# Reading a Toxin Surface: A Nanobody against CcdB

Target, the toxin CcdB from Mesorhizobium (possibly one domain of it): MARYDVFAGRVEGSYLLDVQSDLLDDFKTRVVIPLLPITMTPPPMRKLHPILEINGRKLIMATHLIATVPAKELGESRLNITRHHDDIVAALDMLFQGF

Starting binder, a nanobody of 126 residues: QVQLQESGGGLVQAGGSLRLSCAASERISKFIVMGWFRQGPGKEREFAAAINQILGTTYYADSVKGRFTISRDNDKNTVYLQMNSLKPDDTAVYYCAATKTLPDLLNISASDFAYWGQGTQVTVSS

Computed backbone of the complex, before any changes:
């Protein structure tokens, strides 16, 4: 598992984004954020809920739903979205710092 | 068209237990939240319990917390409400509800839900 790996979500059409540092890979848990189809969410808050394009689909990063899950409940990584680093970090900064 | 069908209601003595089931006509993984509401005699419909399908997190009204447990079985397309330590005040019609749009999870209300069952009567005698 690596930071910014994307796993299948539990709701159809959704995904889980791994935002945990690679330095913490020995833990049995991962910190994840849901990526939800835009049809399933209220309008996104600027910076907090970036819209990320993944395999031609637009998904909202539901940053306020950040959670810890058992690593064994995550399936195989579907892809890695390190290319979205700036948007992801800005969303985490908004969640924790407000700026 | 989505259909939700409740079952398991009935008459039970105070202190007893009952398990409600809600069968969905499509996979419950298509809903982002499923839950239970209830309407007692002369009262407004009120939230009882919900499950967030995204992460499996459960939410309860204060009046049922510690006594009721919501759960799901994805293979059976069914959501359950286990009701323990029942009181006469728990007498109500219980409705299964579902939504495909993420609500405010801190303020779950009936208006957040697009799909409803017909309800099942639960009567708790003293």
């Amino acid at each position: 598992m690596a930071r910014y790996d994307v796993f299948a979500g539990r709701v159809e059409g959704s995904y889980l984004l791994d935002v945990q540092s690679d330095l913490l890979d020995d833990f049995k848990t991962r910190v994840v954020i849901p990526l939800l189809p835009i049809t399933m969410t209220p309008p996104p808050m600027r910076k907090l809920h970036p819209i990320l394009e993944i395999n031609g689909r637009k998904l909202i990063m539901a940053t306020h739903l950040i959670a810890t899950v058992p690593a064994k409940e995550l399936g195989e990584s579907r892809l890695n979205i390190t290319r979205h680093h700036d948007d992801i970090v800005a969303a985490l900064d908004m969640l924790f710092q407000g700026f | 068209q989505v259909q939700l069908q409740e079952s398991g209601g009935g008459l039970v003595q105070a202190g007893g237990s009952l398990r409600l089931s809600c069968a969905a006509s499509e996979r419950i993984s298509k809903f982002i939240v499923m839950g239970w509401f209830r309407q007692g005699p002369g009262k407004e419909r009120e939230f009882a319990a919900a499950i967030n399908q995204i992460l499996g997190t459960t939410y309860y009204a204060d009046s049922v917390k510690g006594r009721f447990t919501i759960s799901r079985d994805n293979d059976k397309n069914t959501v359950y409400l286990q009701m323990n330590s029942l009181k006469p005040d728990d007498t109500a019609v219980y409705y299964c509800a579902a939504t495909k749009t993420l609500p405010d999870l801190l303020n779950i209300s009936a208006s957040d839900f697009a799909y409803w069952g017909q309800g099942t009567q639960v009567t708790v005698s003293s």

Residues are numbered sequentially along each chain as shown, not by an antibody numbering scheme.

## The site on the toxin

CcdB is best known as a bacterial toxin that poisons DNA gyrase. The patch considered here joins two kinds of surface. One is nonpolar, built from strand residues such as Pro34, Leu36 and Ala67, with Met40 in a nearby helix. The other is charged, where loop residues Arg10 and Glu12 offer one positive and one negative group.

The starting nanobody meets the charged part mainly with CDR1. Its Arg27 forms a salt bridge with the target's Glu12, Ser29 hydrogen-bonds to the same residue, and Lys30 lies against it. In CDR2, Ile54 covers Pro34 and Leu36, while Leu55 touches Ala67 and uses its backbone to hydrogen-bond to Arg10. Ile32 of CDR1 rests on Met40, and Leu102 of CDR3 pairs with Met40 backbone to backbone.

All structures and outcomes here are computed, not measured. Each trial is compared with the parent sequence, meaning the best-ranked design up to that point.

## CDR1 at Glu12, CDR2 at the strands

Trial 1 combines Ser29Asp, Gln53Ala and Leu55Ile. The set is disfavored by the calculation, and the parent sequence stays unchanged. In CDR2 little moves: residue 53 has only a marginal contact with the target's Arg10 and Val11 before and after, and Ile55 keeps both the backbone hydrogen bond to Arg10 and the contact with Ala67. In CDR1, Asp29 keeps its backbone pairing with Glu12 but loses the additional hydrogen bond that Ser29 makes there. Placing one acid beside another probably contributes to the loss, though the three substitutions are not separated.

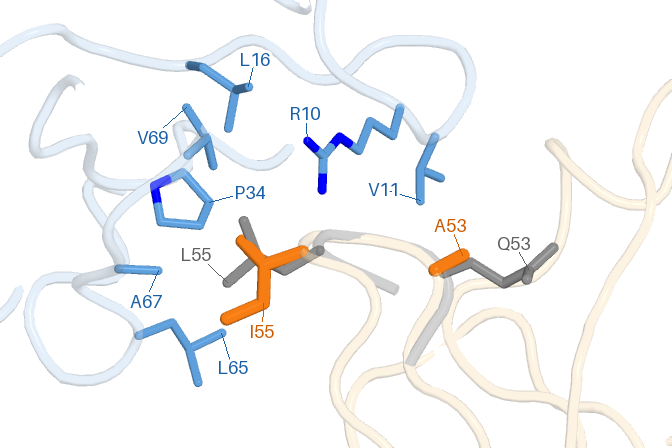
Leu55Ile and Gln53Ala in CDR2, with the old side chains in gray, the new ones in orange and target residues, including Arg10, Val11 and Ala67, in blue. Throughout, dashed lines are the polar contacts of just the one model drawn; the text follows the consensus of the predictions, so the two can differ.

## CDR3 beside Met40

Trial 2 makes one substitution, Lys100Trp, which is predicted to be damaging; Lys100 is retained. This CDR3 residue sits at the margin of the interface, where the lysine makes only slight contact with the target's Met40. Tryptophan reaches Thr39 as well, but just as lightly. A likely reading is that a large aromatic group is being placed here without enough contact to repay its bulk.

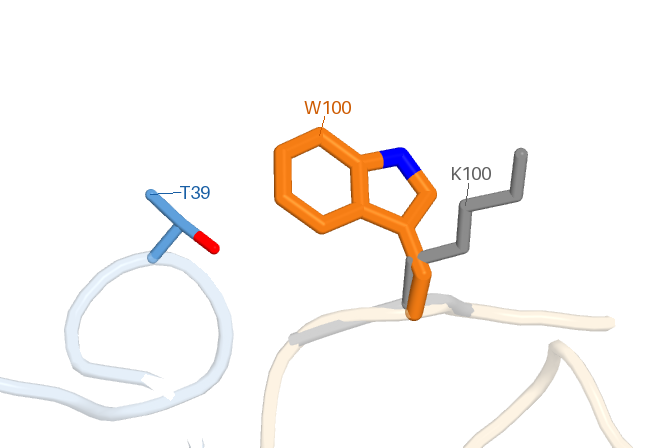
Lys100Trp in CDR3, near Thr39 of the target.

## CDR2 at Arg10 and the nonpolar strands

Trial 3 tests Gly56Leu. It is favored by the calculation, and Leu56 enters the parent sequence. Glycine has no side chain, so at this CDR2 position it makes only slight contact with the target's Arg10. Leucine packs against that arginine. Although Arg10 is charged, much of its side chain is a hydrocarbon chain, which plausibly gives a nonpolar residue something to cover.

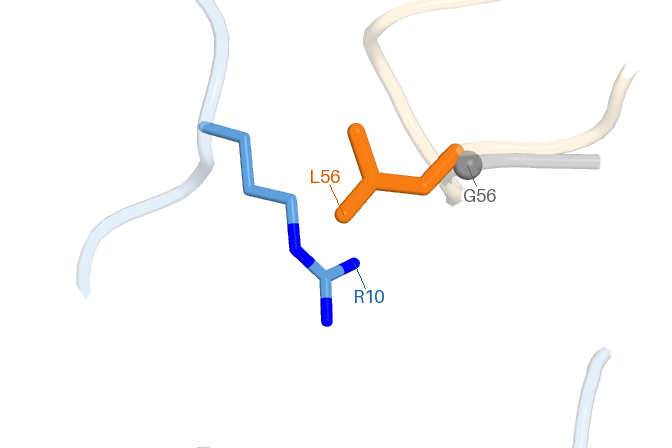
Gly56Leu in CDR2, beside Arg10 of the target.

Trial 4 turns to the neighboring residue with Leu55Phe. The substitution is predicted to be advantageous, so the parent sequence now carries Phe55 together with Leu56. Leu55 packs on Ala67 alone, whereas Phe55 spreads over Leu16, Val32, Pro34, Ala67 and Val69 of the target. Elsewhere, the binder's Ile32 exchanges Met40 for Leu36, and its framework residue Arg72 comes close to the target's Arg10, an unhelpful pairing of like charges. The larger aromatic side chain probably gains by burying more nonpolar surface.

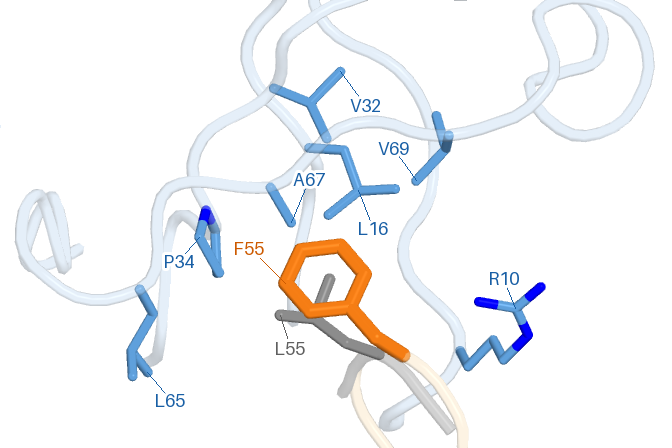
Leu55Phe in CDR2, over target residues that include Leu16, Val32, Pro34, Ala67 and Val69.

## CDR positions outside the contact surface

Trial 5 examines Ala110Pro in CDR3. The calculation is indifferent to it, and Ala110 stays. Neither residue has a lasting contact with the toxin, so the interface offers no direct reason for a change in either direction. Proline restricts the backbone, but the modelled loop appears able to accommodate it.

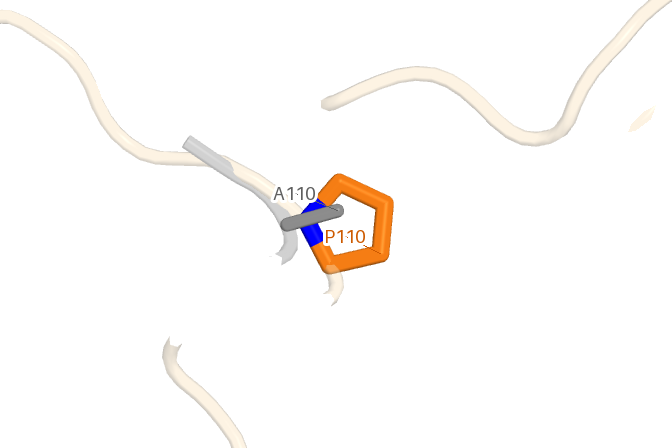
Ala110Pro in CDR3, where no target residue is close enough to be drawn.

Trial 6 brings together Asn52Leu in CDR2 with Asp104Asn and Ile108Leu in CDR3. As a group they are favored by the calculation, and all three join the parent sequence. None of these positions has a steady contact with the target before or after the change, so the contacts do not explain the gain. Any benefit may be indirect, acting through the binder's own loops, and it cannot be assigned to one member of the group.

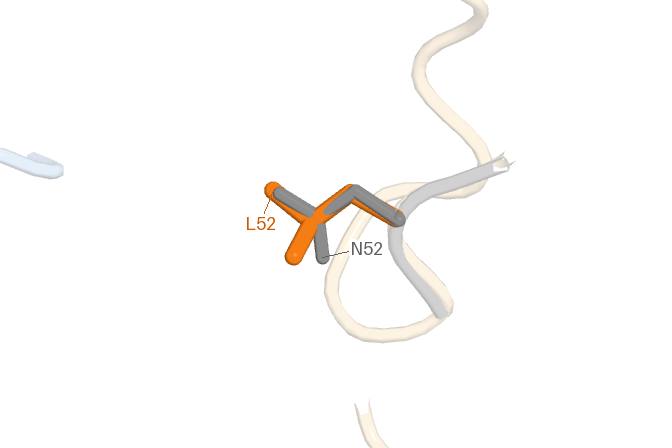
Asn52Leu in CDR2, with no target residue close enough to be drawn.

## CDR1 at Glu12, CDR3 at Met40

Trial 7 is Lys30Arg, predicted to be tolerated without a clear gain, and the parent sequence keeps Lys30. In CDR1, the lysine lies against the target's Glu12. Arginine does the same and adds a salt bridge. Both side chains are positively charged and suit an acidic neighbor, which may be why exchanging them matters so little.

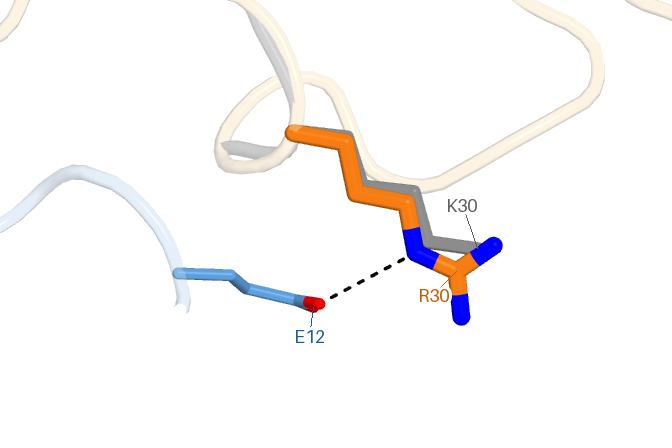
Lys30Arg in CDR1, facing Glu12 of the target.

Trial 8 returns to CDR3 with Lys100Leu. The outcome is neutral, and Lys100 remains. Leucine, like lysine, only grazes Thr39 and Met40 of the target, although the binder's Thr101 now packs on Met40. Losing the positive charge therefore carries no evident predicted cost. Set beside the unfavorable Lys100Trp, this suggests that bulk matters more than charge at this position.

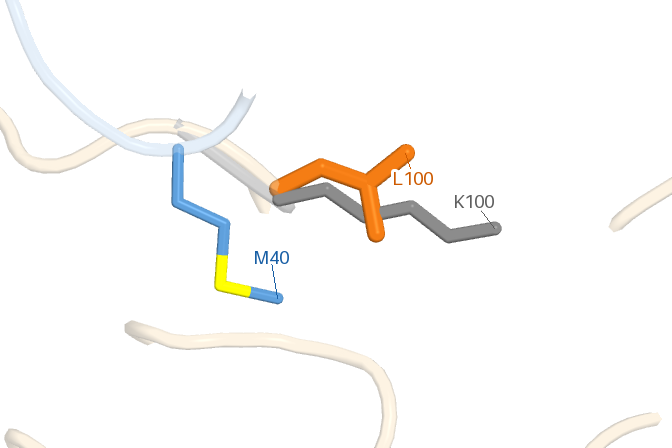
Lys100Leu in CDR3, near Met40 of the target.

Trial 9 replaces a charged CDR1 residue through Arg27His. This too is predicted to be tolerated, with no advantage that would displace Arg27. The result is instructive because contacts are lost: the salt bridge between Arg27 and the target's Glu12 disappears, His27 finds no steady partner, and Ser29 gives up its additional hydrogen bond to Glu12. One possible reason is that charged groups must shed water to pair, so a salt bridge can return less than it seems to promise.

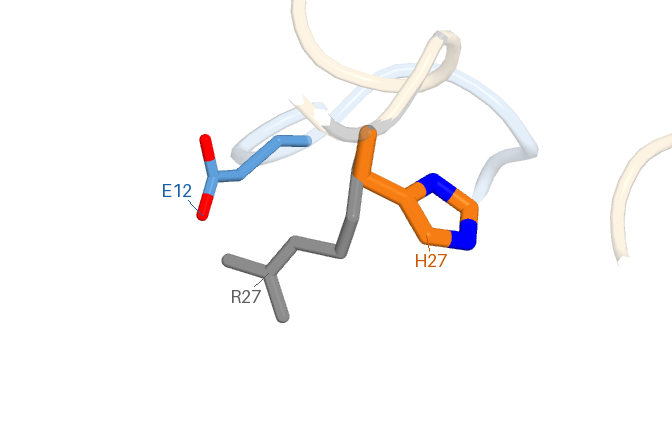
Arg27His in CDR1, near Glu12 of the target.

Trial 10 places a long, charged side chain nearby with Ser29Arg. It ranks level with the parent sequence, which keeps Ser29. The backbone pairing with Glu12 survives. The arginine side chain also packs on Glu12 and hydrogen-bonds to the backbone of Gly9 and Arg10 in the target, replacing serine's additional hydrogen bond to Glu12. Attraction to Glu12 may be offset by repulsion from the positively charged Arg10.

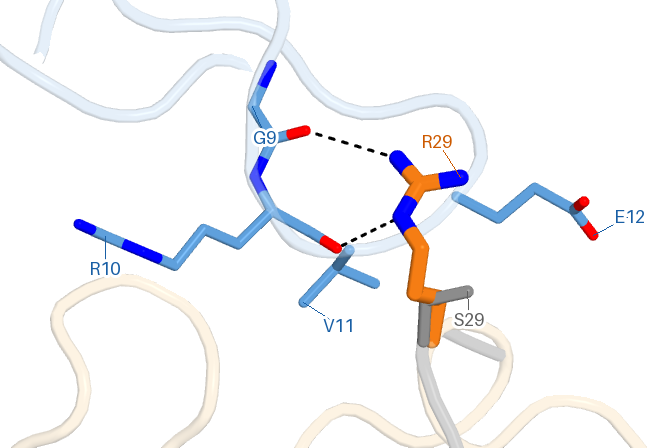
Ser29Arg in CDR1, among Gly9, Arg10, Val11 and Glu12 of the target.

## CDR1 and CDR2 across the nonpolar strands

Trial 11 joins Phe31Ile and Ile32Asp in CDR1 to Leu56Asp in CDR2. The combination is predicted to be severely damaging and is not carried forward. In the parent sequence, Phe31 lightly touches the target's Val11, Ile32 packs on Leu36, and Leu56 packs on Arg10. With the substitutions, the model no longer settles on a dependable placement of the binder, so no new contacts can be read. Putting a charged aspartate where Ile32 meets a nonpolar leucine is a plausible contributor, but the trial cannot isolate it.

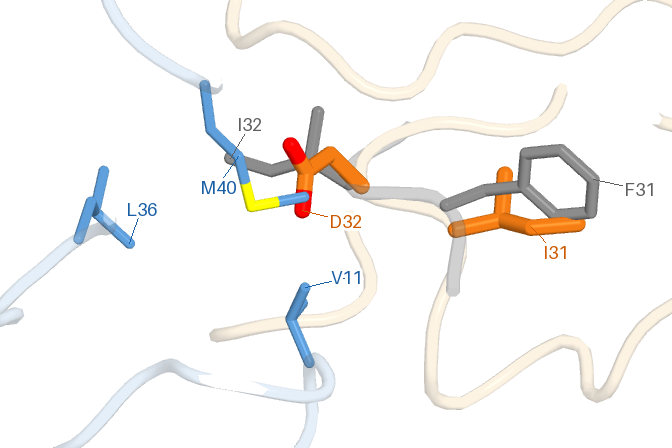
Ile32Asp and Phe31Ile in CDR1, laid onto the earlier design's pose near Val11, Leu36 and Met40 of the target.

Trial 12 reverses an earlier step with Phe55Leu. Here the exchange is predicted to be tolerated, and the parent sequence keeps Phe55. Leu55 covers Pro34 and Ala67 but gives up Leu16, Val32 and Val69. Its neighbor Ile54 partly compensates, gaining Gly9 and Leu16 while losing Leu36. That shift may explain the near balance. It also tempers the lesson of Leu55Phe, since the benefit of phenylalanine seems to depend on the surrounding sequence or to be small enough to blur.

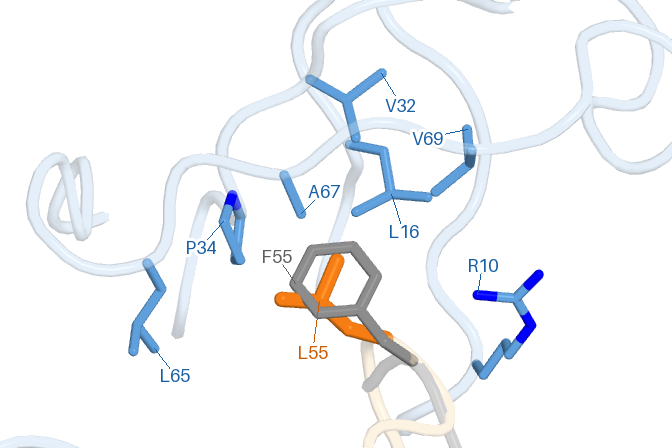
Phe55Leu in CDR2, over target residues that include Leu16, Val32, Pro34, Ala67 and Val69.

Trial 13 uses Phe55Leu again, now with Ile32Leu and Leu56Gly. The set is disfavored by the calculation, and none of it is kept. Leu32 still packs on the target's Leu36, and Leu55 again covers Pro34 and Ala67. Gly56, however, has no steady contact where Leu56 packs on Arg10. Ile54 gains Leu16 but loses Leu36 and its backbone hydrogen bond to Arg10, while Thr101 packs on Met40. Because Phe55Leu alone is neutral, the missing leucine side chain at 56 is a reasonable suspect, though Ile32Leu or the combination may also contribute.

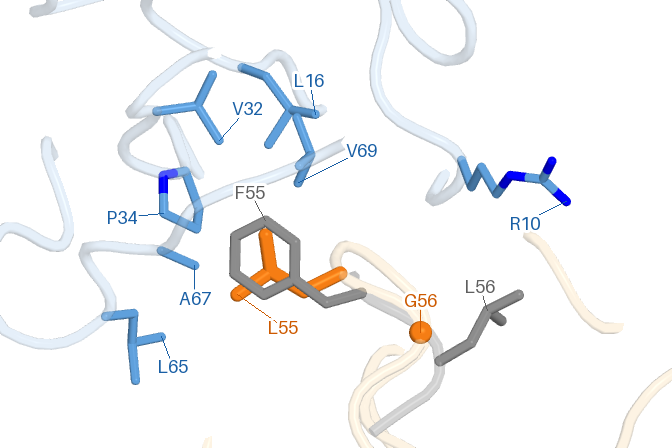
Phe55Leu and Leu56Gly in CDR2, near target residues that include Arg10, Leu16, Pro34 and Ala67.

Trial 14 shuffles similar nonpolar residues through Ile32Val, Ile54Leu and Leu56Ile. It is predicted to be damaging, and the parent sequence stands. Val32 packs on the target's Met40 instead of Leu36. Leu54 keeps Pro34 and Leu36 and adds Val11, but loses the backbone hydrogen bond to Arg10; Ile56 still packs on that arginine. Phe55 also gains Leu65, and Thr101 gains Met40. The contacts give no clear balance, but the result suggests that shape matters even when polarity is preserved.

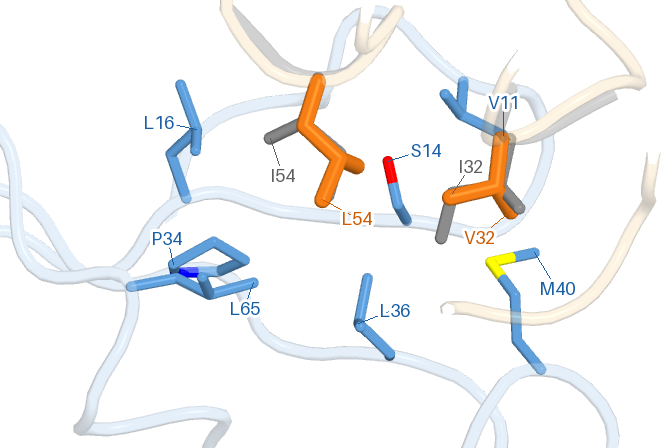
Ile54Leu and Ile32Val, near target residues that include Val11, Pro34, Leu36 and Met40.

## CDR1 beside Glu12, CDR3 beside Met40 and Pro42

Trial 15 combines Ser29Lys, Lys30Gly and Lys100Trp. The calculation strongly disfavors the set, and the parent sequence is unchanged. Lys29 keeps the backbone pairing with the target's Glu12 but not serine's additional hydrogen bond. Gly30, lacking a side chain, only brushes Glu12 and Met40, and Trp100 remains a marginal neighbor of Thr39 and Met40. Loss of the positive charge at 30 may weaken the match to Glu12, and Lys100Trp is already unfavorable alone in an earlier parent sequence, but the shares cannot be divided.

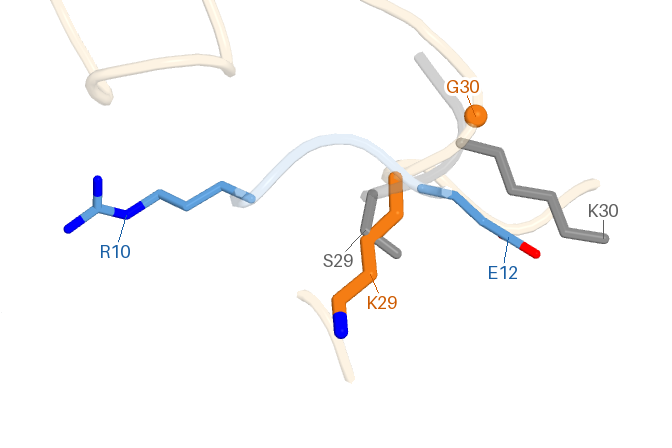
Ser29Lys and Lys30Gly in CDR1, near Arg10 and Glu12 of the target.

Trial 16 tests Thr101Phe in CDR3. It is predicted to be neither advantageous nor damaging, and Thr101 stays. Threonine makes light contact with Thr39, Met40 and Thr41 of the target, while phenylalanine packs on Met40, Thr41 and Pro42. The added contact brings no clear predicted return, perhaps because the large aromatic group remains partly exposed to water.

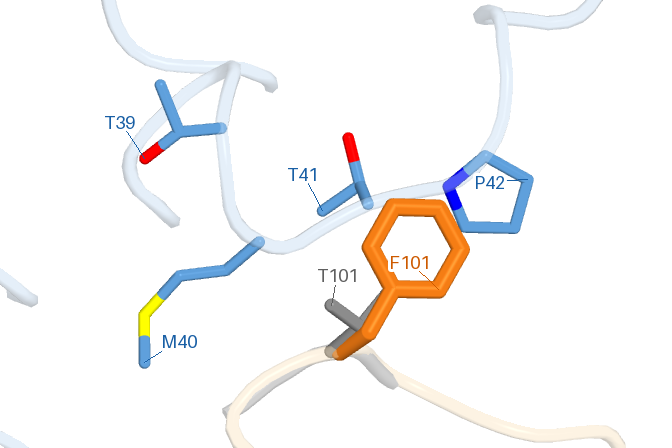
Thr101Phe in CDR3, near Thr39, Met40, Thr41 and Pro42 of the target.

## The assembled interface

The overall best is the parent sequence that emerges from Trial 6. It differs from the start by Asn52Leu, Leu55Phe, Gly56Leu, Asp104Asn and Ile108Leu, and is predicted to be far better than the starting nanobody.

Final binder: QVQLQESGGGLVQAGGSLRLSCAASERISKFIVMGWFRQGPGKEREFAAAILQIFLTTYYADSVKGRFTISRDNDKNTVYLQMNSLKPDDTAVYYCAATKTLPNLLNLSASDFAYWGQGTQVTVSS

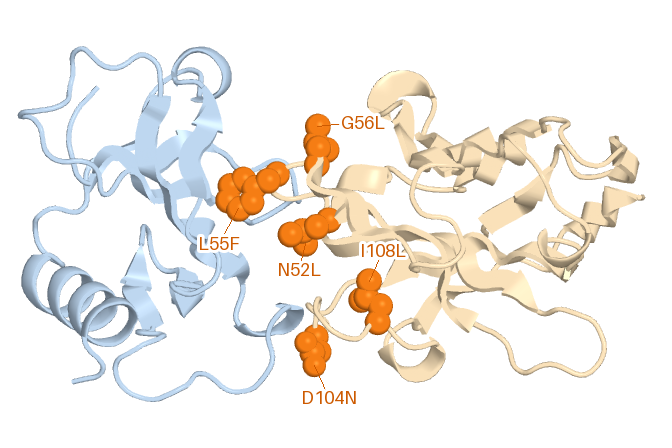
The whole final complex, with the target in pale blue, the binder in pale orange and the side chains that differ from the start as orange spheres.

## What this target wants from a binder

The predictions favor a nonpolar CDR2 set against the strands. Position 55 suits a sizable nonpolar side chain: phenylalanine reaches furthest, though leucine can match it in the later sequence. Position 56 favors leucine over glycine, covering the target's Arg10. Isoleucine serves well at 54 and 32, over Pro34 and Leu36. Alternatives there appear only in unfavorable combinations, so caution is better supported than a ban.

Around Glu12, the predictions favor keeping the binder's positive character without expecting much from any single charge. Lysine and arginine are interchangeable at 30, histidine is tolerated at 27, and serine or arginine serves at 29. Aspartate at 29 and glycine at 30 are doubtful, each seen only in a losing group.

Near Met40, position 100 accepts lysine or leucine but not, by these predictions, tryptophan. Position 101 accepts threonine or phenylalanine. Leu102, which pairs with Met40 through its backbone and also packs on Leu65 in the final model, is never varied, so its importance remains an inference.

Finally, contacts do not tell the whole story. The changes at 52, 104 and 108 help as a group without touching the toxin, while new contacts at 30, 29 and 101 bring no clear gain. The predictions favor well-fitted nonpolar cover over simply adding contacts.